# Side-chain swaps in a minibinder against a BadM/Rrf2 family regulator

The surface that the binder covered was largely helical, with a hydrophobic middle and charged edges. It belongs to the target, a BadM/Rrf2 family transcriptional regulator from Myxococcota, of which this sequence may be one domain.

Target sequence: MRLSTKTRYGVRAIFDIAYHGQDQPGVAAQAKDIARREDIPLRYLEQIFQDLKRAGLVESKRGPRGGYSLKRSAEEITLGDVVRALQGPIEEMFVVEDTAQNSSARPRRARQSASAGAAEGSAPATELGSRAITSRTVTVALWRELATHVSQWFDSVSISDLVLRGEELGLPRAGAGQPMYYI

Starting binder, 67 residues: SSSSSSLSYKEQEYLSLAIMEMMPEQGLSSEARKKVLKILSKAKKEKKWTKEMGLQVAEIFLNAEDQ

Folding the sequences together gives this model.
């Protein structure tokens, strides 16, 4: 449910391309330069770019002047787009099961399981288990509502908004000869 | 549209909770967390979630790097 480091790096990479390339489509930037400016491990950034390419957010150009560029303008790319590209559907980020430390993929379609419920009838935690399931049902509905609000929030923030913010804060551009710090 | 900055009181509480659940996996510094909580508290008191508030929180989350 947390914003992953991969996603934050992806947003910073796209921001970096837009900020230093004046958000013009087709302006290529080399991954090693982005990695240096944003302090992102180059190998990790290259993996991130593969995912961003697959999602249609960036494109690569071959050749000695090749690199990465935005496939859409910075106004057309949102935080939500990057989150979905790198962490998957936002609604699925909130699909949390209350089975003990469920770090593995388990069936979570409890709607039918709850009705068909081979309820363990096992004495120890039967009553407690029933209350937990009911509490989890309310929690799942709450998490879906939260996912809607997170999607609306992330889709309201474009990369262009971040570029404008960097300009308001006086963040120097790479053409000024200085490395940039993170946004 | 570009001007939907008002939310019902209940929607603002859900959004505040959702924002706290979306915190960067490495966490926030004490100072960054206080800034986020201050923005959320203001939004709740004013019953408004503005684009500027959303941008400020997103900016804090994106810059919350500690390697």
């Amino acid at each position: 449910m947390r914003l992953s480091t991969k996603t934050r790096y992806g947003v910073r990479a796209i921001f970096d391309i837009a900020y230093h390339g004046q958000d013009q489509p087709g302006v290529a930037a080399q991954a090693k330069d982005i990695a240096r400016r944003e302090d992102i491990p180059l190998r990790y950034l290259e993996q991130i770019f593969q995912d961003l390419k697959r999602a249609g957010l960036v494109e690569s150009k071959r050749g000695p002047r090749g690199g990465y560029s935005l496939k859409r303008s910075a106004e057309e790319i949102t935080l939500g787009d990057v989150v979905r590209a790198l962490q998957g559907p936002i609604e699925e980020m909130f699909v949390v099961e209350d089975t003990a430390q469920n770090s593995s993929a388990r069936p979570r379609r409890a709607r039918q399981s709850a009705s068909a419920g081979a309820a363990e009838g096992s004495a120890p935690a039967t009553e407690l288990g029933s209350r937990a399931i009911t509490s989890r049902t309310v929690t799942v509905a709450l998490w879906r509502e939260l996912a809607t609000h997170v999607s609306q929030w992330f889709d309201s923030v474009s990369i262009s908004d971040l570029v404008l913010r960097g300009e308001e804060l006086g963040l120097p551009r790479a053409g000024a000869g200085q490395p940039m710090y993170y946004i | 549209s570009s001007s939907s900055s008002s939310l019902s009181y209940k929607e603002q509480e859900y959004l505040s909770l959702a924002i706290m659940e979306m915190m960067p996996e490495q966490g926030l510094s004490s100072e960054a967390r206080k800034k986020v909580l201050k923005i959320l508290s203001k939004a709740k008191k004013e019953k408004k979630w503005t684009k500027e508030m959303g941008l400020q929180v997103a900016e804090i989350f994106l810059n919350a790097e500690d390697q």

At the outset, the binder's first helix lay along the target's Leu142 to Phe154 stretch and reached its Phe94 and N-terminus. The binder's third helix crossed target Trp153 and Leu162, near the charges of Arg8, Asp161 and Arg165. All structures and outcomes here were computed, and only experiments could confirm them.

Each candidate carried two binder swaps and was compared with the baseline, the best design up to that point.

## 1. E21K and W49L

Assuming the binder acquired E21K and W49L, the complex was predicted to be about as stable as before. In the first helix, Lys21 kept the glutamate's contact with target Trp143 and also reached Phe94. Loop residue 49 only grazed target Trp153 in either form, while binder Phe61 lost target Leu3. The baseline was unchanged.

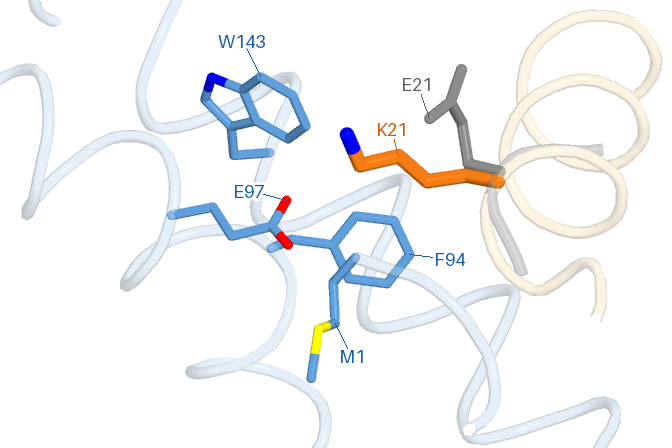
E21K near target Met1, Phe94, Glu97 and Trp143, with the old side chain gray, the new one orange and target residues blue. Dashes in these pictures mark polar contacts in a single prediction; the text follows the consensus of the predictions, so the two can differ.

## 2. A58L and E65D

According to the prediction, A58L with E65D made the binder worse at holding the target. In the third helix, Leu58 pressed against target Leu79, Trp153 and Val157, where alanine had made little contact. Loop residue Asp65 merely brushed target Arg8. Binder Gly54 and Phe61 lost their contacts with target Trp153, so the leucine may have displaced its neighbors. The candidate was dropped.

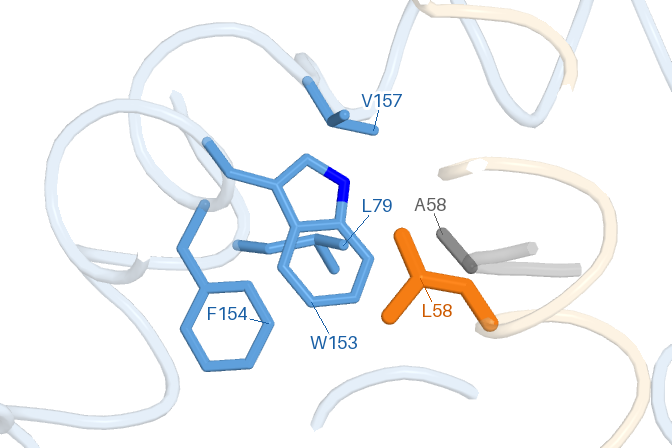
A58L with target Leu79, Trp153, Phe154 and Val157.

## 3. Y14R and E21M

The Y14R/E21M variant's modelled grip was about as tight as before. Arg14, in the first helix, formed a salt bridge with target Glu145 but gave up the tyrosine's contact with His149. Binder Glu11 and Leu15 lost that histidine too. Met21 touched target Met1 as well as Trp143. Gains and losses may have cancelled, and the baseline stood.

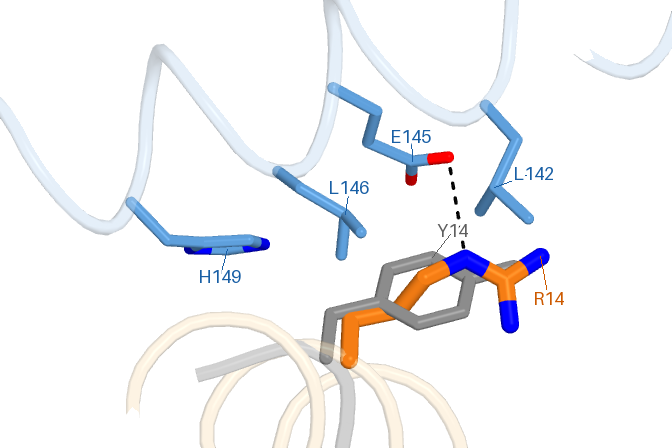
Y14R with target Leu142, Glu145, Leu146 and His149.

## 4. M23F and Q67Y

Where M23F and Q67Y were made, predicted affinity fell sharply. The backbone of binder Met23 had been hydrogen-bonded to that of target Leu3, while the terminal Gln67 had no lasting contact. The variant could not be placed reliably on the target, leaving the cause unclear. Neither swap was kept.

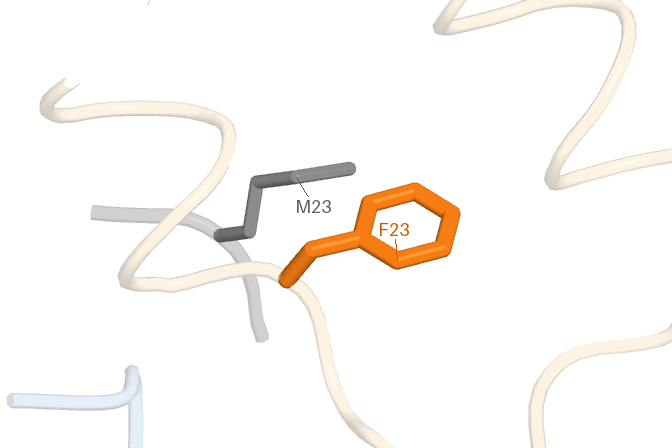
M23F, with no target residue near enough to be drawn.

## 5. Y14L and L55I

With Y14L and L55I in the binder, the complex was expected to be more stable. Leu14 released target Leu142 but kept the tyrosine's contacts with Glu145, Leu146 and His149. In the third helix, Ile55 settled against target Val157, Asp161 and Arg165, which leucine had only skimmed. Binder Leu15 also reached target Trp153. Closer packing plausibly outweighed the loss of backbone hydrogen bonds from binder Met22 and Met23 to target Leu3. This candidate became the baseline.

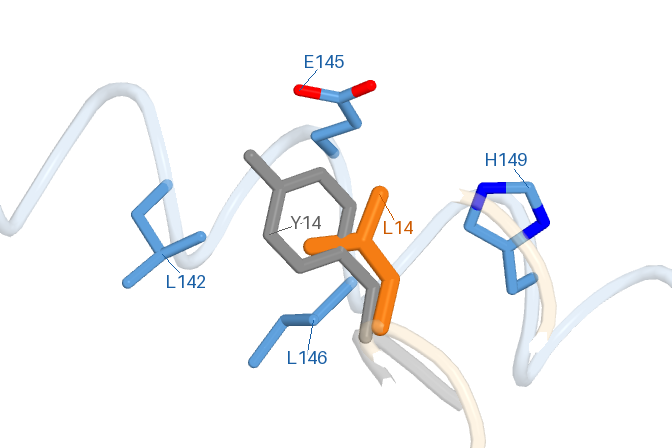
Y14L with target Leu142, Glu145, Leu146 and His149.

## 6. E21I and A58F

The prediction had E21I with A58F leaving the binder little better or worse at holding the target. Ile21 rested on target Trp143, as glutamate had. Phe58 reached target Leu3, Val11, Leu79, Trp153 and Phe154, while binder Met22 lost Phe154. The ring may partly have taken over space that was already in use. The baseline was retained.

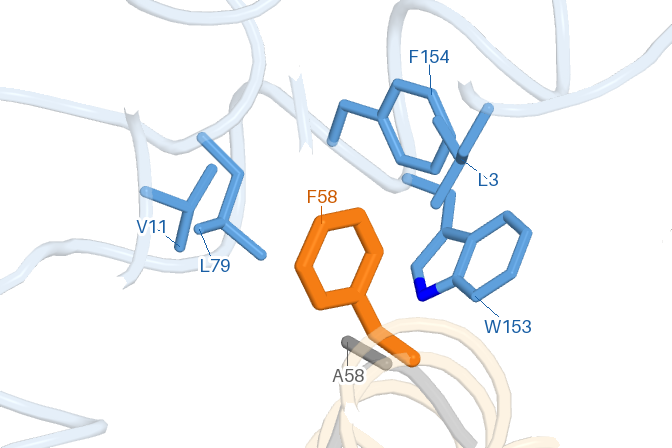
A58F with target Leu3, Val11, Leu79, Trp153 and Phe154.

## 7. E11F and A58I

The computed grip of the E11F/A58I variant was looser than the baseline's. In the first helix, Glu11 had leaned on target His149, but Phe11 found no steady partner, and binder Leu15 also lost the histidine. Ile58 made firmer contact than alanine with target Leu79 and Trp153, apparently without compensating. The pair was set aside.

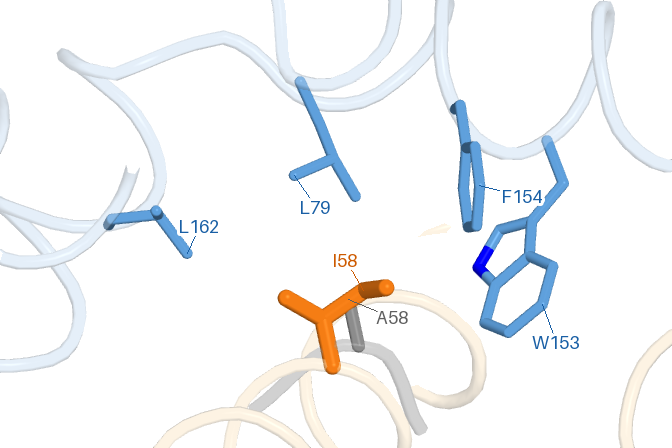
A58I with target Leu79, Trp153, Phe154 and Leu162.

## 8. E11A and D66N

Where E11A and D66N were introduced, predicted affinity slipped. The short Ala11 scarcely reached target His149. Near the binder's C-terminus, Asp66 had formed a salt bridge with target Arg8, and the neutral asparagine held no lasting contact. Either loss could account for the result, and the baseline stayed.

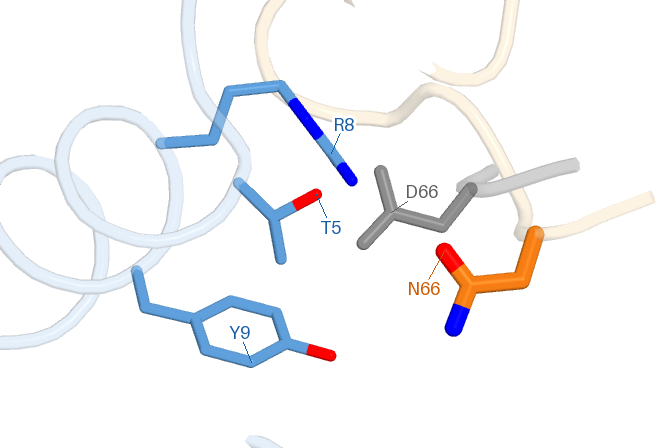
D66N with target Thr5, Arg8 and Tyr9.

## 9. I19L and D66R

Assuming the binder took on I19L and D66R, the modelled complex was far less stable. Leu19, in the first helix, still met target Trp153, but binder Leu15 lost both that residue and His149. Arg66 gave up the salt bridge to target Arg8, as did the backbone of binder Ala64 its hydrogen bond. Charge reversal may have pushed the tail away, though the swap at 19 could also have contributed. Both were discarded.

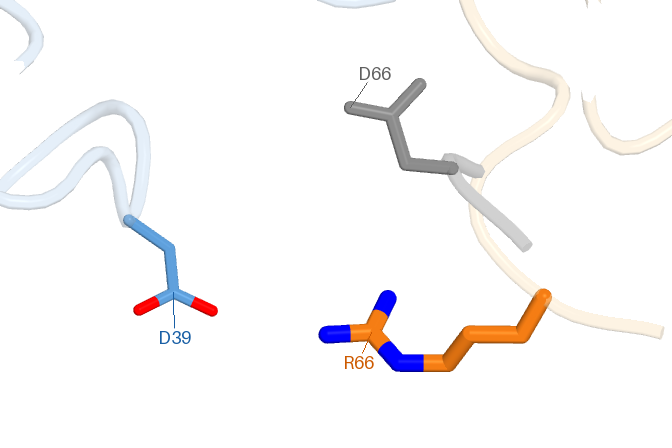
D66R with target Asp39, the old binder laid onto the new pose.

## 10. L17Q and M22G

According to the prediction, L17Q with M22G made the binder much worse at holding the target. Leu17 had covered target Leu146, and Met22 had nestled among target Met1, Leu3, Phe94, Val150, Trp153 and Phe154. No dependable binding arrangement emerged. Both swaps stripped hydrophobic surface from the first helix, a likely cause, and neither was carried forward.

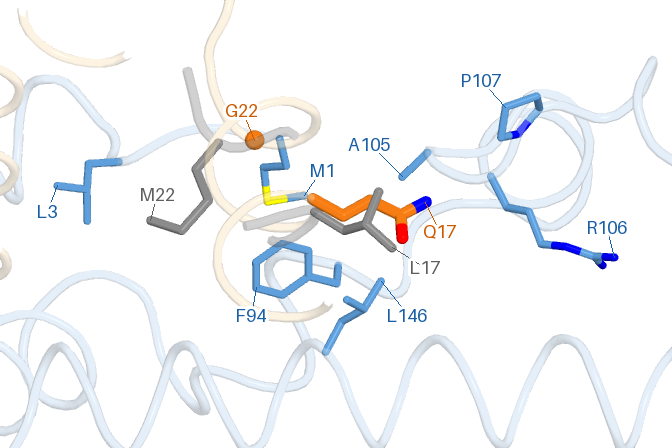
M22G and L17Q with target Met1, Leu3, Phe94, Ala105, Arg106, Pro107 and Leu146.

## 11. E21F and E65M

The E21F/E65M variant's predicted grip was looser than before. Phe21 met only target Trp143, like the glutamate it replaced. Met65 lay against target Arg8, which Glu65 had just brushed. Binder Ala64 lost its hydrogen bond to that arginine, and binder Asp66 switched its salt bridge to target Arg12. Trading polar contacts at Arg8 for a nonpolar one may have been costly. The baseline remained.

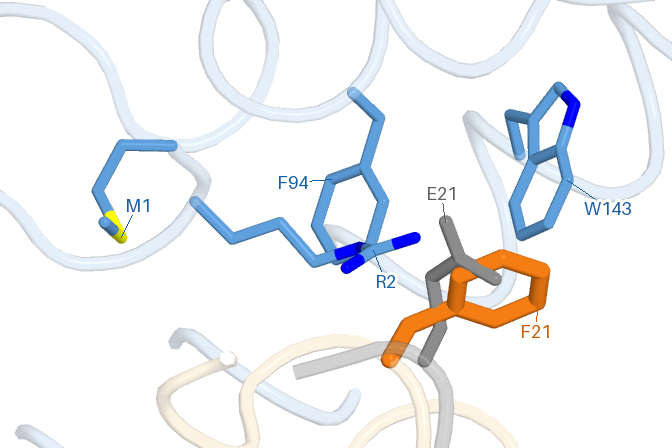
E21F with target Met1, Arg2, Phe94 and Trp143.

## 12. A18G and E52R

Where A18G and E52R were made, computed affinity climbed. In the third helix, Glu52 had sat near the like charge of target Glu168. Arg52 turned this into a salt bridge, although it now lay near target Arg165. Gly18 only skimmed target Phe94 and Leu146, where alanine had rested, while binder Met22 regained target Met93 and its backbone bond to Leu3.

The new charge pair is a plausible explanation, but glycine may also have let the first helix settle differently. This became the baseline, despite losing the bridge from binder Asp66 to target Arg8.

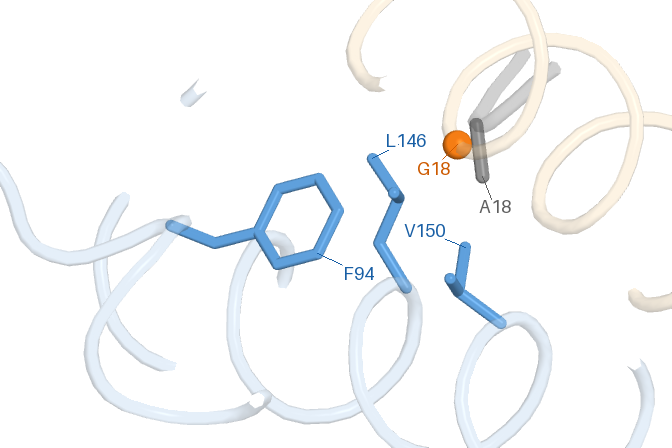
A18G with target Phe94, Leu146 and Val150.

## 13. M22R and E25S

Given M22R and E25S, the complex was expected to be far less stable. Binder Met22 had occupied the hydrophobic pocket around target Phe94 and Val150, and Glu25 had hydrogen-bonded to target Arg2, Leu3 and Thr5. The variant's position on the target was uncertain. A charge in the pocket and a shorter reach at 25 could each be responsible. The candidate was dropped.

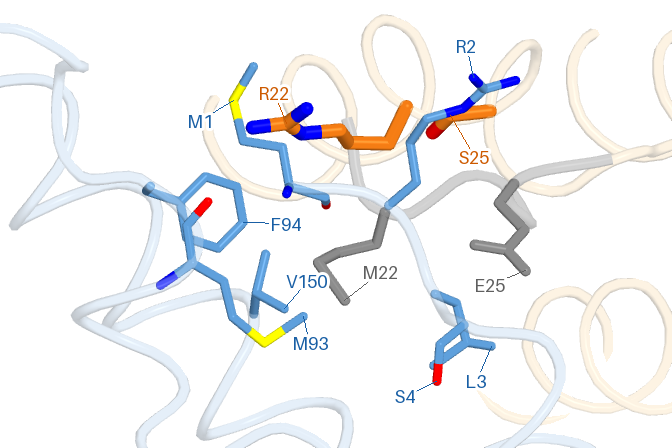
M22R and E25S laid onto the earlier design's pose, with target Met1, Arg2, Leu3, Ser4, Met93, Phe94 and Val150.

## 14. G18H and G27A

By the prediction, G18H with G27A left the binder much worse at holding the target. Gly18 had faced target Phe94, Leu146 and Val150, while loop residue Gly27 had no steady partner. No trustworthy pose was found. Histidine may have been too bulky for the gap, or alanine may have strained the loop. The baseline was kept.

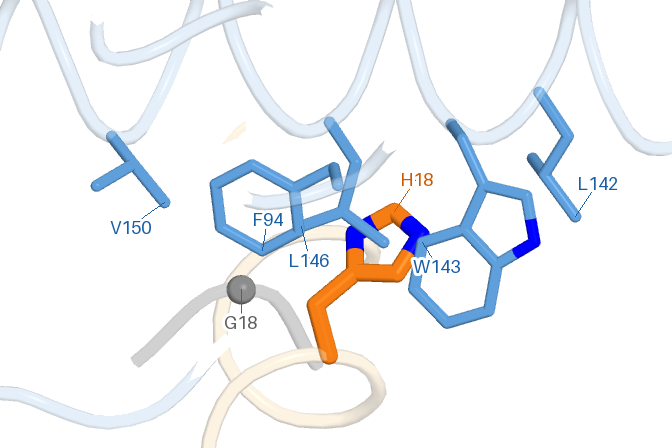
G18H laid onto the earlier design's pose, with target Phe94, Leu142, Trp143, Leu146 and Val150.

## 15. E21A and Q56E

The modelled grip of the E21A/Q56E variant was tighter than before. Ala21 kept target Trp143 and released Phe94, while residue 56 in the third helix had no lasting target contact in either form. Binder Leu15, Leu17 and Met22 gained target Trp153, Leu146 and Met1, respectively, although the backbone bonds from 22 and 23 to target Leu3 disappeared.

Lysine, methionine, isoleucine and phenylalanine at 21 had all appeared in candidates without a gain, so a small residue may have seated the helix better. A contribution from Glu56 could not be excluded. This candidate became the baseline.

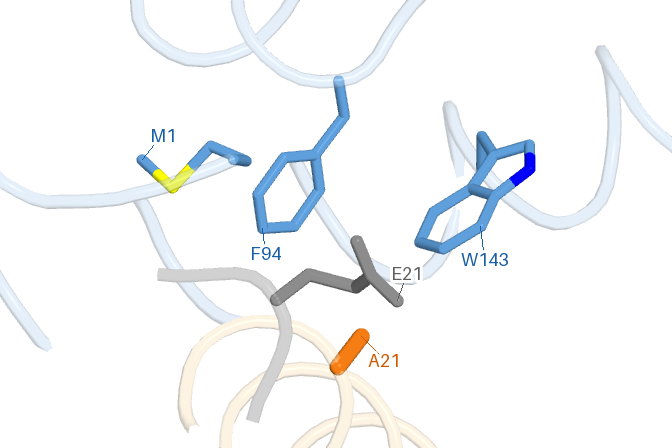
E21A with target Met1, Phe94 and Trp143.

## 16. E25L and Q26L

With E25L and Q26L, predicted affinity dropped steeply. At the end of the first helix, Glu25 and Gln26 had hydrogen-bonded to the backbone of target Met1 and Leu3, respectively. The leucines still touched this segment, but their side chains cannot form such bonds, which probably mattered. Binder Ala58 also lost target Trp153 and Val157. Neither swap was kept.

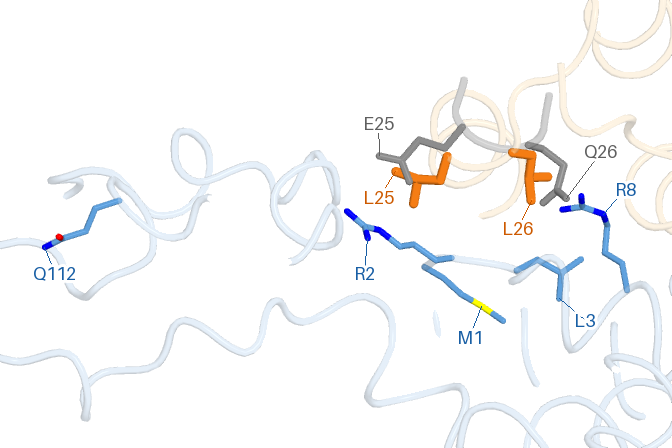
Q26L and E25L with target Met1, Arg2, Leu3, Arg8 and Gln112.

## 17. Q26I and L62Y

Assuming the binder acquired Q26I and L62Y, the computed complex was much less stable. Ile26 touched target Leu3 without glutamine's hydrogen bond. In the third helix, Leu62 had fitted among target Arg8, Val11 and Leu162. Tyr62 kept only Val11 of these and added a backbone hydrogen bond to Arg12. Binder Ala58 again lost target Trp153 and Val157. Both the missing polar group and the larger ring may have hurt, and the baseline stood.

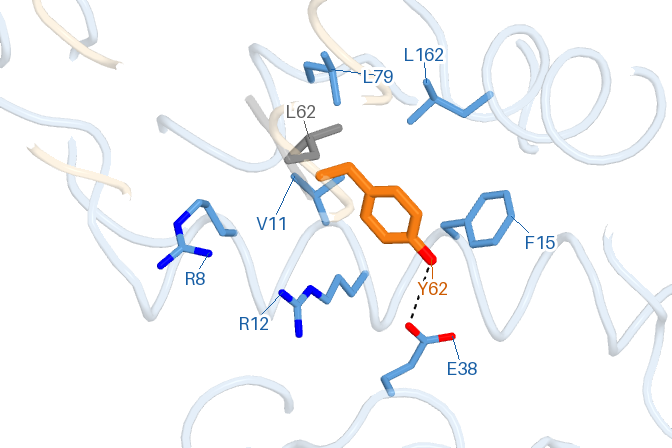
L62Y with target Arg8, Val11, Arg12, Phe15, Glu38, Leu79 and Leu162.

## 18. M22E and E56Q

According to the prediction, M22E with E56Q made the binder far worse at holding the target. Glu22 kept target Phe94 but lost methionine's contacts with Met1, Val150 and Phe154, and binder Glu25 lost its bond to target Met1. The restored Gln56 remained clear of the target. Since earlier baselines had carried Gln56, the charge facing the hydrophobic pocket was the likelier cause. The candidate was discarded.

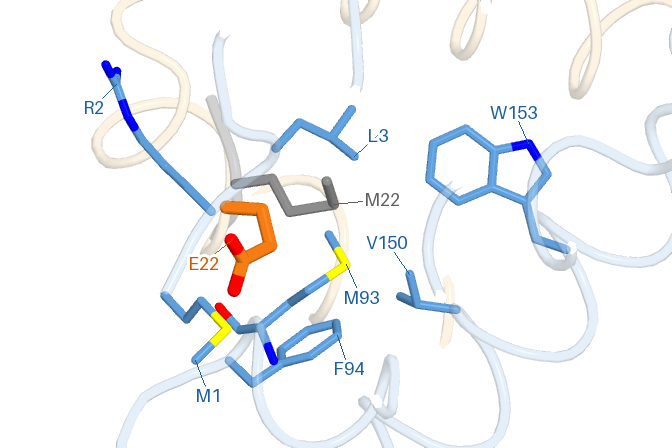
M22E with target Met1, Arg2, Leu3, Met93, Phe94, Val150 and Trp153.

## The resulting design

Candidate 15 was the best overall, carrying Y14L, A18G, E21A, E52R, L55I and Q56E. It was predicted to bind far better than the starting design, with a confidently modelled interface.

Final binder: SSSSSSLSYKEQELLSLGIMAMMPEQGLSSEARKKVLKILSKAKKEKKWTKRMGIEVAEIFLNAEDQ

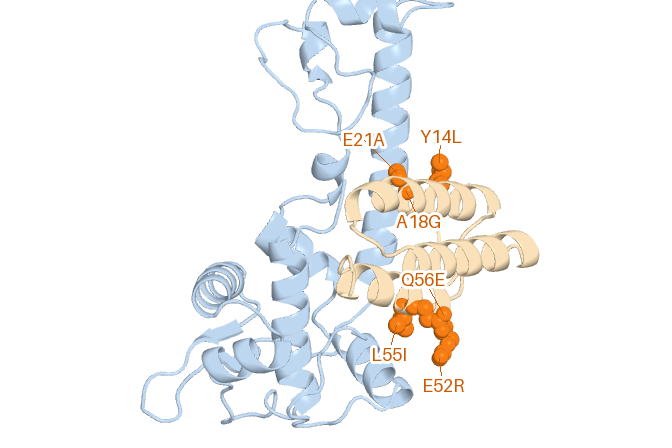
The whole final complex, with the target pale blue, the binder pale orange and side chains that differ from the start as orange spheres.

## What this target wants from a binder

Because the swaps came in pairs, preferences at single positions are inferences. The predictions favor a hydrophobic center, with binder Met22 against target Phe94, Val150 and Phe154. Binder Leu14 and Leu17 cover target Leu146, while Leu15, Ile19, Val57 and Phe61 surround Trp153. In the third helix, the favored design places Ile55 against target Val157 and Leu62 against Val11 and Leu162.

Small residues are favored at binder positions 18 and 21, and alanine suffices at 58, where no candidate with a larger residue brought a predicted gain.

At the edges, the predictions favor polar partners. Binder Glu11 meets target His149, and Glu25 and Gln26 hydrogen-bond to the target's N-terminal backbone. Binder Lys51, Arg52 and Glu59 pair with target Asp161, Glu168 and Arg165, respectively, and an acidic tail suits target Arg8 and Arg12.

The predictions argue against glycine or a charge at binder position 22, bulky rings at 18 or 62, nonpolar replacements at 25 and 26, and a positive charge at 66.